The surface covered by this 94-residue helical minibinder lay across the strands and loops of a DUF427 domain-containing protein from Aurantimonadaceae. It offered a group of aromatic side chains, a threonine-rich strand running into a proline and a histidine, and several charged residues, most of them basic.

Target sequence: MSQTPAIRIEPEPRAVQILFHDAVIGSTKRALKLIEGSREPVYYIPREDVEMAFFQDSDRTTTCPHKGEARYWSISAEGYAAENAVWSYEQPKEAARAIAGHLAFYPDKVRIAVAEDR

Starting binder sequence: MKEEIYEILERLFKLLDELLKDNKDPQVPDQFDSIYDLYEEDEDNVPEAADYFAEFSDFLRDNVGIEFSEEIERLLAELRRRVREYRRAEAASQ

Folding the sequences together gives this model.
């Protein structure tokens, strides 16, 4: 096994939307893809491109040795709620510096729609 | 003491690697691999990695909904006990 998988953070030029039931809670052309090893990319959306009014503060935190501490939010919109569906690394470690101020979403709690090339 | 903690972590990682192989939560592999790399990189990181693992195991149980076997639960309890003993011994030597 390699020493440490490199974290790669790449721009996603395609439009990305975050939908919660019928609500569009985020829409951006400035998403970042965080890629670590062979794992599926995780999209990080600039905070200014999401509607924070849908989010409720959460006490949940987790810590990643490579990225730092993640804080969480729940979503409340359209009469529905999803606990701890959103996370962010507010003060990420150096390897993850680019995702500061970006939000990531659980794909089983929201729909993440990326424009397709055809 | 670090050796005992290391051996418990090695066993836990082997058990969890199998338990989590089909998991789709993106936070799971992120934390799993990062903690593994931490203590593999330097044995002086073993107590810190154990602390991260304990937090990660709570996340798995409470947020991801993973059901641990009796063996995993025993190893987690032992891990927490060994880390507490290590920290007490470290503090007493200051």
């Amino acid at each position: 096994m390699s020493q440490t998988p490199a974290i790669r953070i790449e721009p996603e030029p395609r439009a990305v939307q975050i939908l919660f039931h019928d609500a569009v809670i985020g829409s951006t052309k400035r998403a970042l893809k965080l890629i670590e090893g062979s794992r599926e990319p995780v999209y990080y959306i600039p905070r200014e491109d999401v509607e924070m009014a849908f989010f409720q503060d959460s006490d949940r935190t987790t810590t990643c040795p490579h990225k730092g501490e993640a804080r969480y939010w729940s979503i409340s919109a359209e009469g529905y709620a999803a606990e701890n569906a959103v996370w962010s690394y507010e003060q990420p470690k150096e390897a993850a510096r680019a995702i500061a101020g970006h939000l990531a979403f659980y794909p089983d709690k929201v729909r993440i729609a990326v424009a397709e090339d055809r | 003491m670090k050796e005992e903690i290391y051996e418990i972590l090695e066993r836990l990682f082997k058990l969890l690697d199998e338990l989590l192989k089909d998991n789709k939560d993106p936070q799971v592999p992120d934390q799993f691999d990062s903690i593994y790399d931490l203590y593999e990189e330097d044995e002086d990181n073993v107590p810190e990695a154990a602390d991260y693992f304990a937090e990660f195991s709570d996340f798995l149980r409470d947020n991801v909904g993973i059901e641990f076997s009796e063996e995993i639960e025993r190893l987690l309890a032992e891990l927490r006990r060994r880390v507490r003993e290590y920290r007490r011994a470290e503090a007493a030597s200051q």

All structures and binding outcomes described here came from computation, and none was measured.

In the starting model, the binder's loop residue D25 and the first residues of its second helix, P26 and Q27, met the target's aromatic group of Y72, W87 and Y106. Further along that helix, D30 and D33 formed salt bridges with target K67 and R39, respectively, while S34, I35 and L38 gathered around target P65. The third helix laid Y52, F59 and N63 along the target's stretch from R60 to P65. Each variant was made from the best design so far, called the working design, and compared with it.

Swapping in Q31I, in the second helix, left a far stronger predicted binder. The glutamine had only grazed target T62 and T63, whereas the isoleucine packed against T62 and C64. A branched hydrocarbon probably suited the threonine methyl group and the cysteine better than a polar amide did. Nearby, binder Q27 gained a hydrogen bond to target Y89 and D30 a salt bridge to target R39, although P29 lost its backbone hydrogen bond to that arginine. This variant became the working design.

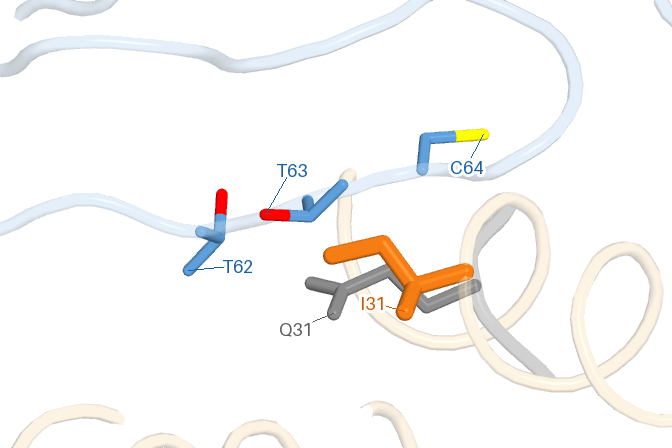
Q31I is shown beside target T62, T63 and C64, with the old side chain in gray, the new one in orange and the target's residues in blue. These views use one predicted model apiece and draw its polar contacts as dashes; only those that persist from model to model count as bonds in the text.

The pair D25S and I31M was expected to weaken binding greatly. Binder D25 had rested against target Y106 and hydrogen-bonded to it, while I31 had lain against target T62 and C64. Serine shortened and neutralized the first side chain, and methionine made the second more flexible. The variant could not be placed reliably on the target, so its contacts were unknown and the loss could not be divided between the substitutions. Neither was kept.

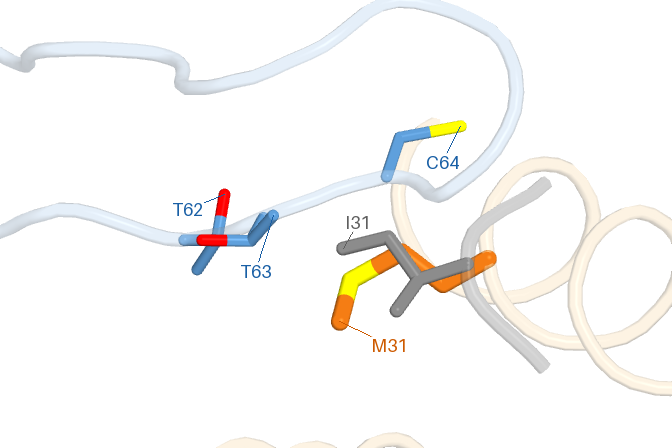
I31M is shown with target T62, T63 and C64.

Where D25F and S34N were made together, predicted affinity fell steeply. Phenylalanine could not repeat the aspartate's side-chain hydrogen bond to target Y106, and asparagine needed more room than the serine that sat against target P65 and H66. Either change might have mattered, but no dependable model of the complex emerged, and the working design stood.

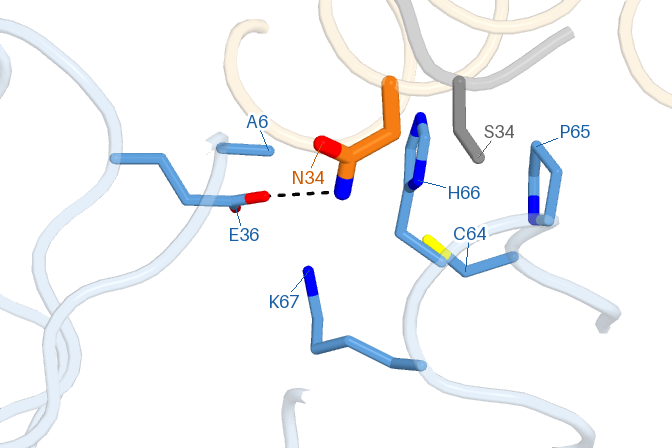
S34N is shown among target residues including E36, P65, H66 and K67.

Introducing D25V with the third-helix substitution D62N produced a far weaker predicted binder. Valine removed the carboxylate facing target Y106, and asparagine removed the charge with which binder D62 had paired with target R60. With the binding geometry again uncertain, the cost of each could not be separated, and both were discarded.

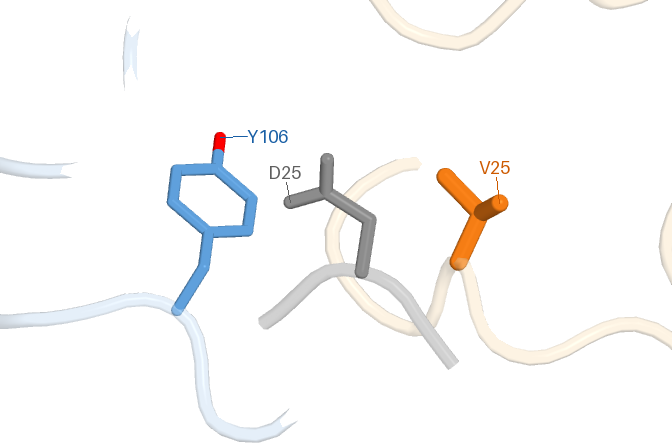
D25V is shown beside target Y106, with the variant laid onto the working design's pose.

S34M, in the second helix, was expected to weaken binding. The serine had nestled against target P65 and H66, but the methionine touched target A6 instead, and the binder sat differently on the target. The long side chain may have been too large for the original arrangement. Serine was retained.

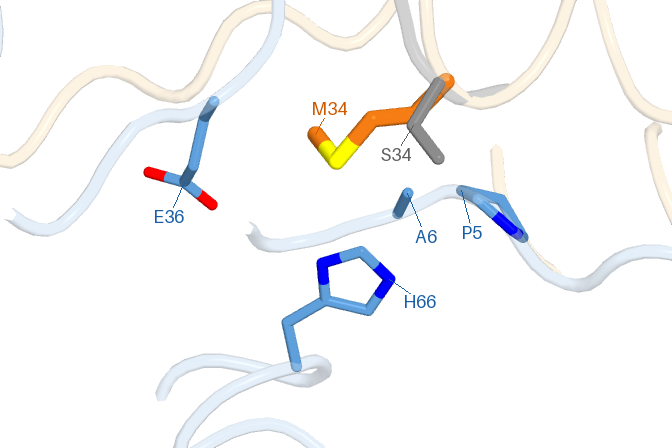
S34M is shown with target P5, A6, E36 and H66, with the earlier binder laid onto the variant's pose.

With Q27R in the second helix and E55H in the third, modelled affinity dropped sharply. Binder Q27 had lain against target W87 and hydrogen-bonded to Y72, W87 and Y89, while binder E55 had hydrogen-bonded to target T63. A glutamine amide both donates and accepts hydrogen bonds, whereas arginine's side chain only donates, so that network may have been disrupted. The variant had no trustworthy placement, however, and neither substitution was tested alone. Both were set aside.

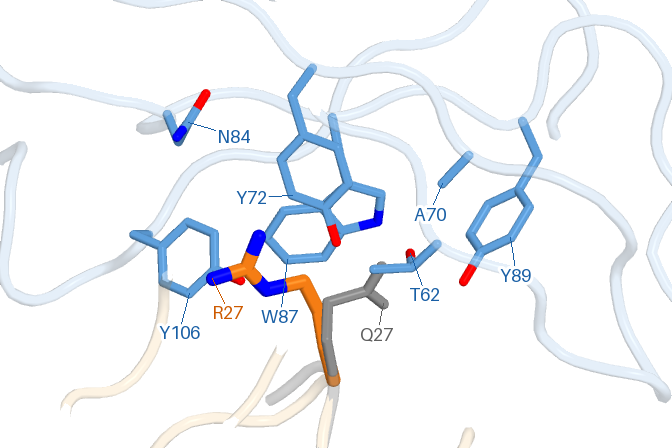
Q27R is shown near target Y72, W87, Y89 and Y106, with the variant superimposed on the working design.

Swapping in D25A alone left a much weaker predicted binder, for which no bound position could be assigned with confidence. Alanine added no bulk, so crowding was an unlikely cause. The result pointed instead to the missing carboxylate and its hydrogen bond to target Y106, and suggested that losing D25 could have been enough to undermine the earlier pairs that replaced it. The aspartate stayed.

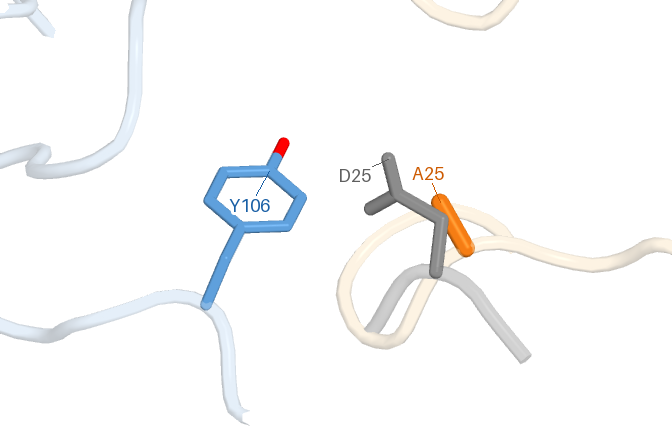
D25A is shown beside target Y106, with the variant overlaid on the working design.

P29H, early in the second helix, was expected to improve binding greatly. The proline had packed against target R39, and the histidine hardly reached it, so the local contact did not explain the gain. Elsewhere, binder I31 added contact with target T63 and binder Y52 gained a hydrogen bond to target K93, while binder P26 lost touch with target P107. Replacing a conformationally restricted proline may have let the helix settle differently. P29H joined Q31I in the working design.

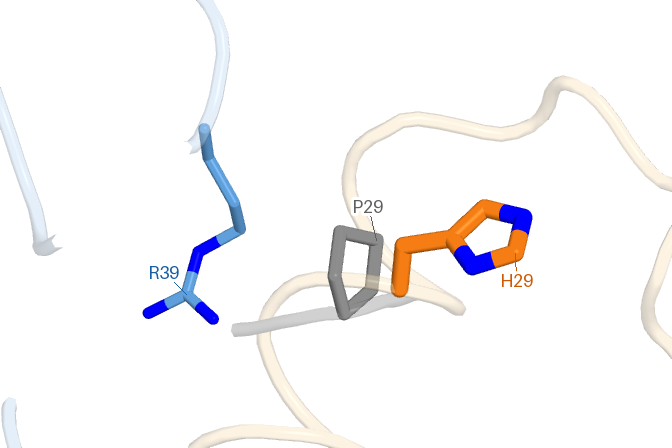
P29H is shown with target R39.

Where D37S was made, further along the same helix, predicted affinity was essentially preserved. The aspartate had leaned on target H66, which the shorter serine only brushed. That contact apparently contributed little in this setting, and with nothing gained, D37 remained.

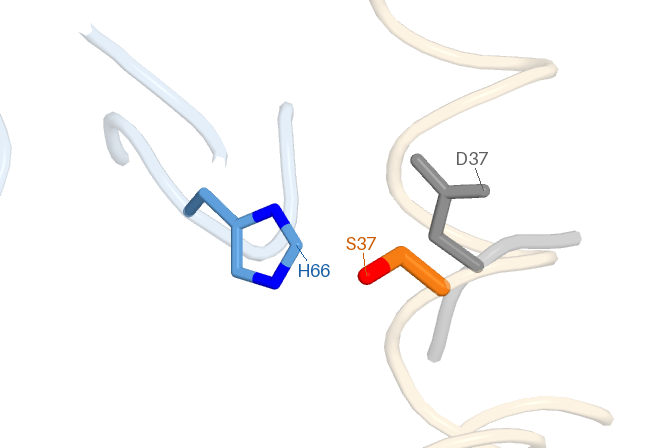
D37S is shown with target H66.

Introducing Y39F gave a binder predicted to be about as good as the working design. Neither tyrosine nor phenylalanine at this second-helix position made steady contact with the target, so removing the hydroxyl probably left the interface undisturbed. The substitution was not carried forward.

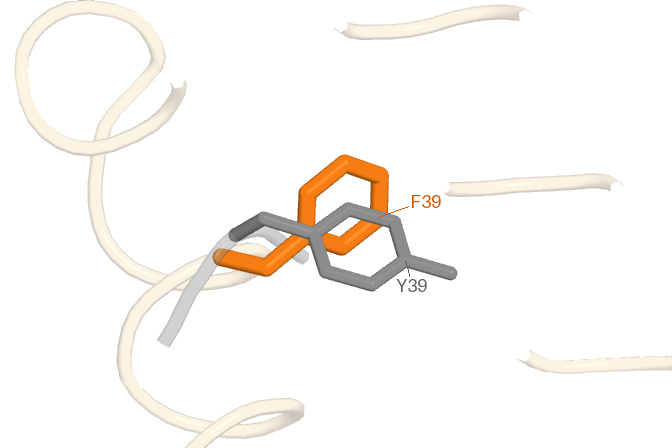
Y39F is shown on the binder, with no target residue close enough to be drawn.

D33L in the second helix, together with N63G in the third, was expected to improve binding. Leucine exchanged the aspartate's salt bridge to target R39 for packing against that residue, whose methylene chain and flat guanidinium group can both support a nonpolar neighbor. The arginine found another charged partner in binder D37, and binder E41 gained a hydrogen bond to target T4. Glycine at binder position 63 kept the backbone hydrogen bond to target R60. Neither substitution could be credited alone, and both entered the working design.

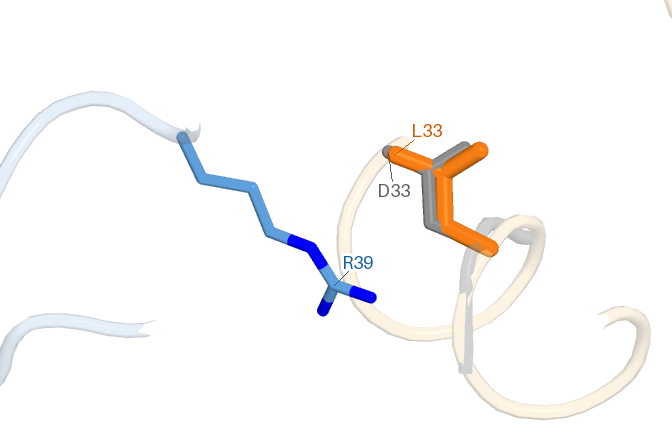
D33L is shown with target R39.

Where D30E lengthened an acidic side chain in the second helix, computed affinity slipped. The aspartate had bridged target R39 and K67 despite lying near the like charge of target E36. Glutamate kept the K67 bridge and the unfavorable neighbor but lost R39. Also lost were the contacts of binder I31, D37 and E41 with target T63, R39 and T4, respectively. The placement of the charge thus appeared to matter, and D30 was retained.

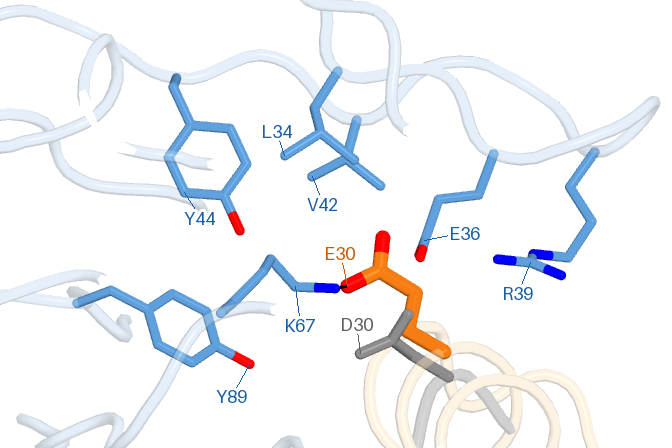
D30E is shown among target residues including E36, R39, K67 and Y89.

Swapping in L38K, also in the second helix, left a far weaker predicted binder. In the working design the leucine made only glancing contact with target P65, too little to explain so large a loss, and the variant yielded no reliable bound arrangement. A charge may have been poorly tolerated near the proline, or may have disturbed the binder's own packing. Leucine stayed.

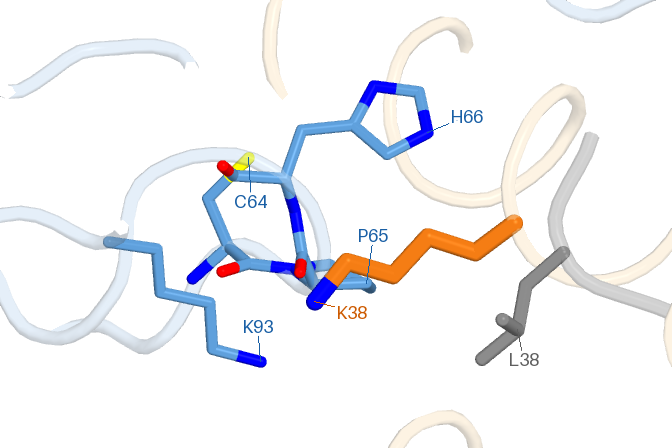
L38K is shown near target C64, P65, H66 and K93, with the variant laid onto the working design's pose.

I31M, now made alone, was expected to weaken binding. Isoleucine had covered target T62, T63 and C64, whereas methionine kept the threonines and lost the cysteine. Binder H29 gained packing against target R39, evidently without compensating. The flexible, unbranched chain probably fitted the strand less closely, and it was not adopted.

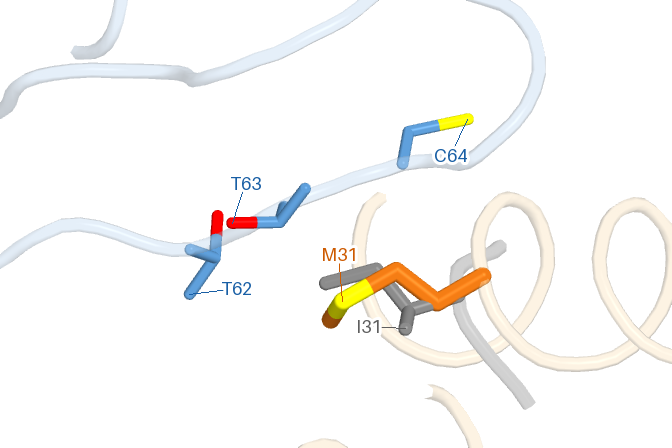
I31M is shown against target T62, T63 and C64.

With I31H, modelled affinity declined. Histidine touched target T62, T63 and C64, as isoleucine had, and added a hydrogen bond to T62, so the contacts alone did not account for the result. Stripping water from a polar ring may have cost more than the new bond returned, consistent with the poorer showing of the original glutamine. Isoleucine was kept.

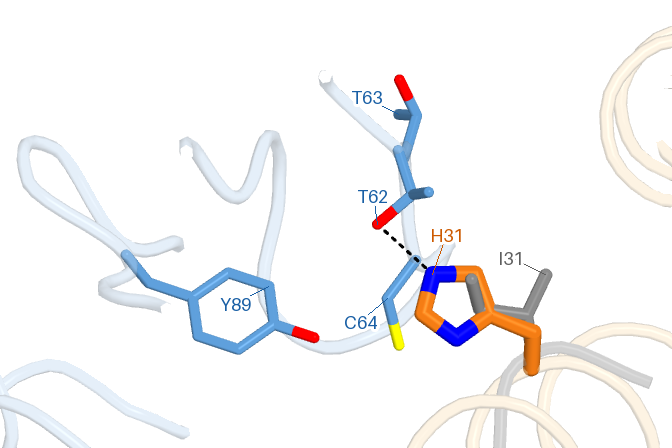
I31H is shown with target T62, T63, C64 and Y89.

Placing D25I in the binder's loop gave a much weaker predicted binder, whose position on the target was unresolved. Isoleucine offered hydrocarbon surface but no replacement for the aspartate's hydrogen bond to target Y106. Like the other variants at this position, it suggested a need for the carboxylate, and it was rejected.

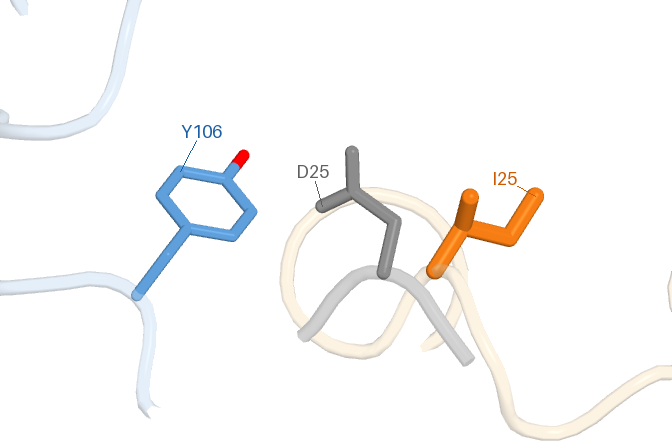
D25I is shown beside target Y106, with the variant superimposed on the working design.

The best design overall carried Q31I, P29H, D33L and N63G. It was predicted to bind far better than the starting design, and its interface was modelled with confidence.

Final binder sequence: MKEEIYEILERLFKLLDELLKDNKDPQVHDIFLSIYDLYEEDEDNVPEAADYFAEFSDFLRDGVGIEFSEEIERLLAELRRRVREYRRAEAASQ

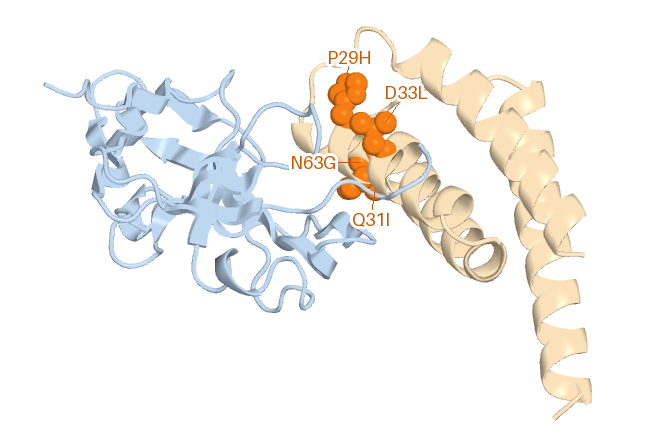
The whole final complex is shown with the target in pale blue, the binder in pale orange and the side chains that differ from the start as orange spheres.

The predictions favored a binder that met the target's aromatic group with polar side chains: aspartate at position 25 for target Y106 and, on less direct evidence, glutamine at 27 for target Y72, W87 and Y89. Along the second helix they favored a short acid at 30 to bridge target R39 and K67, a branched hydrophobic residue at 31 against target T62 to C64, and a small serine at 34 beside target P65 and H66. Leucine at 33 against target R39 and glycine at 63 by target R60 were favored as a pair. Binder Y52, E55 and F59 completed the cover of the threonine-rich stretch, though none was tested alone, while positions 37 and 39 tolerated the changes tried. The changes to avoid, by these predictions, were replacing D25, lengthening the side chain at 30 or 34, putting a polar or flexible residue at 31, and introducing lysine at 38.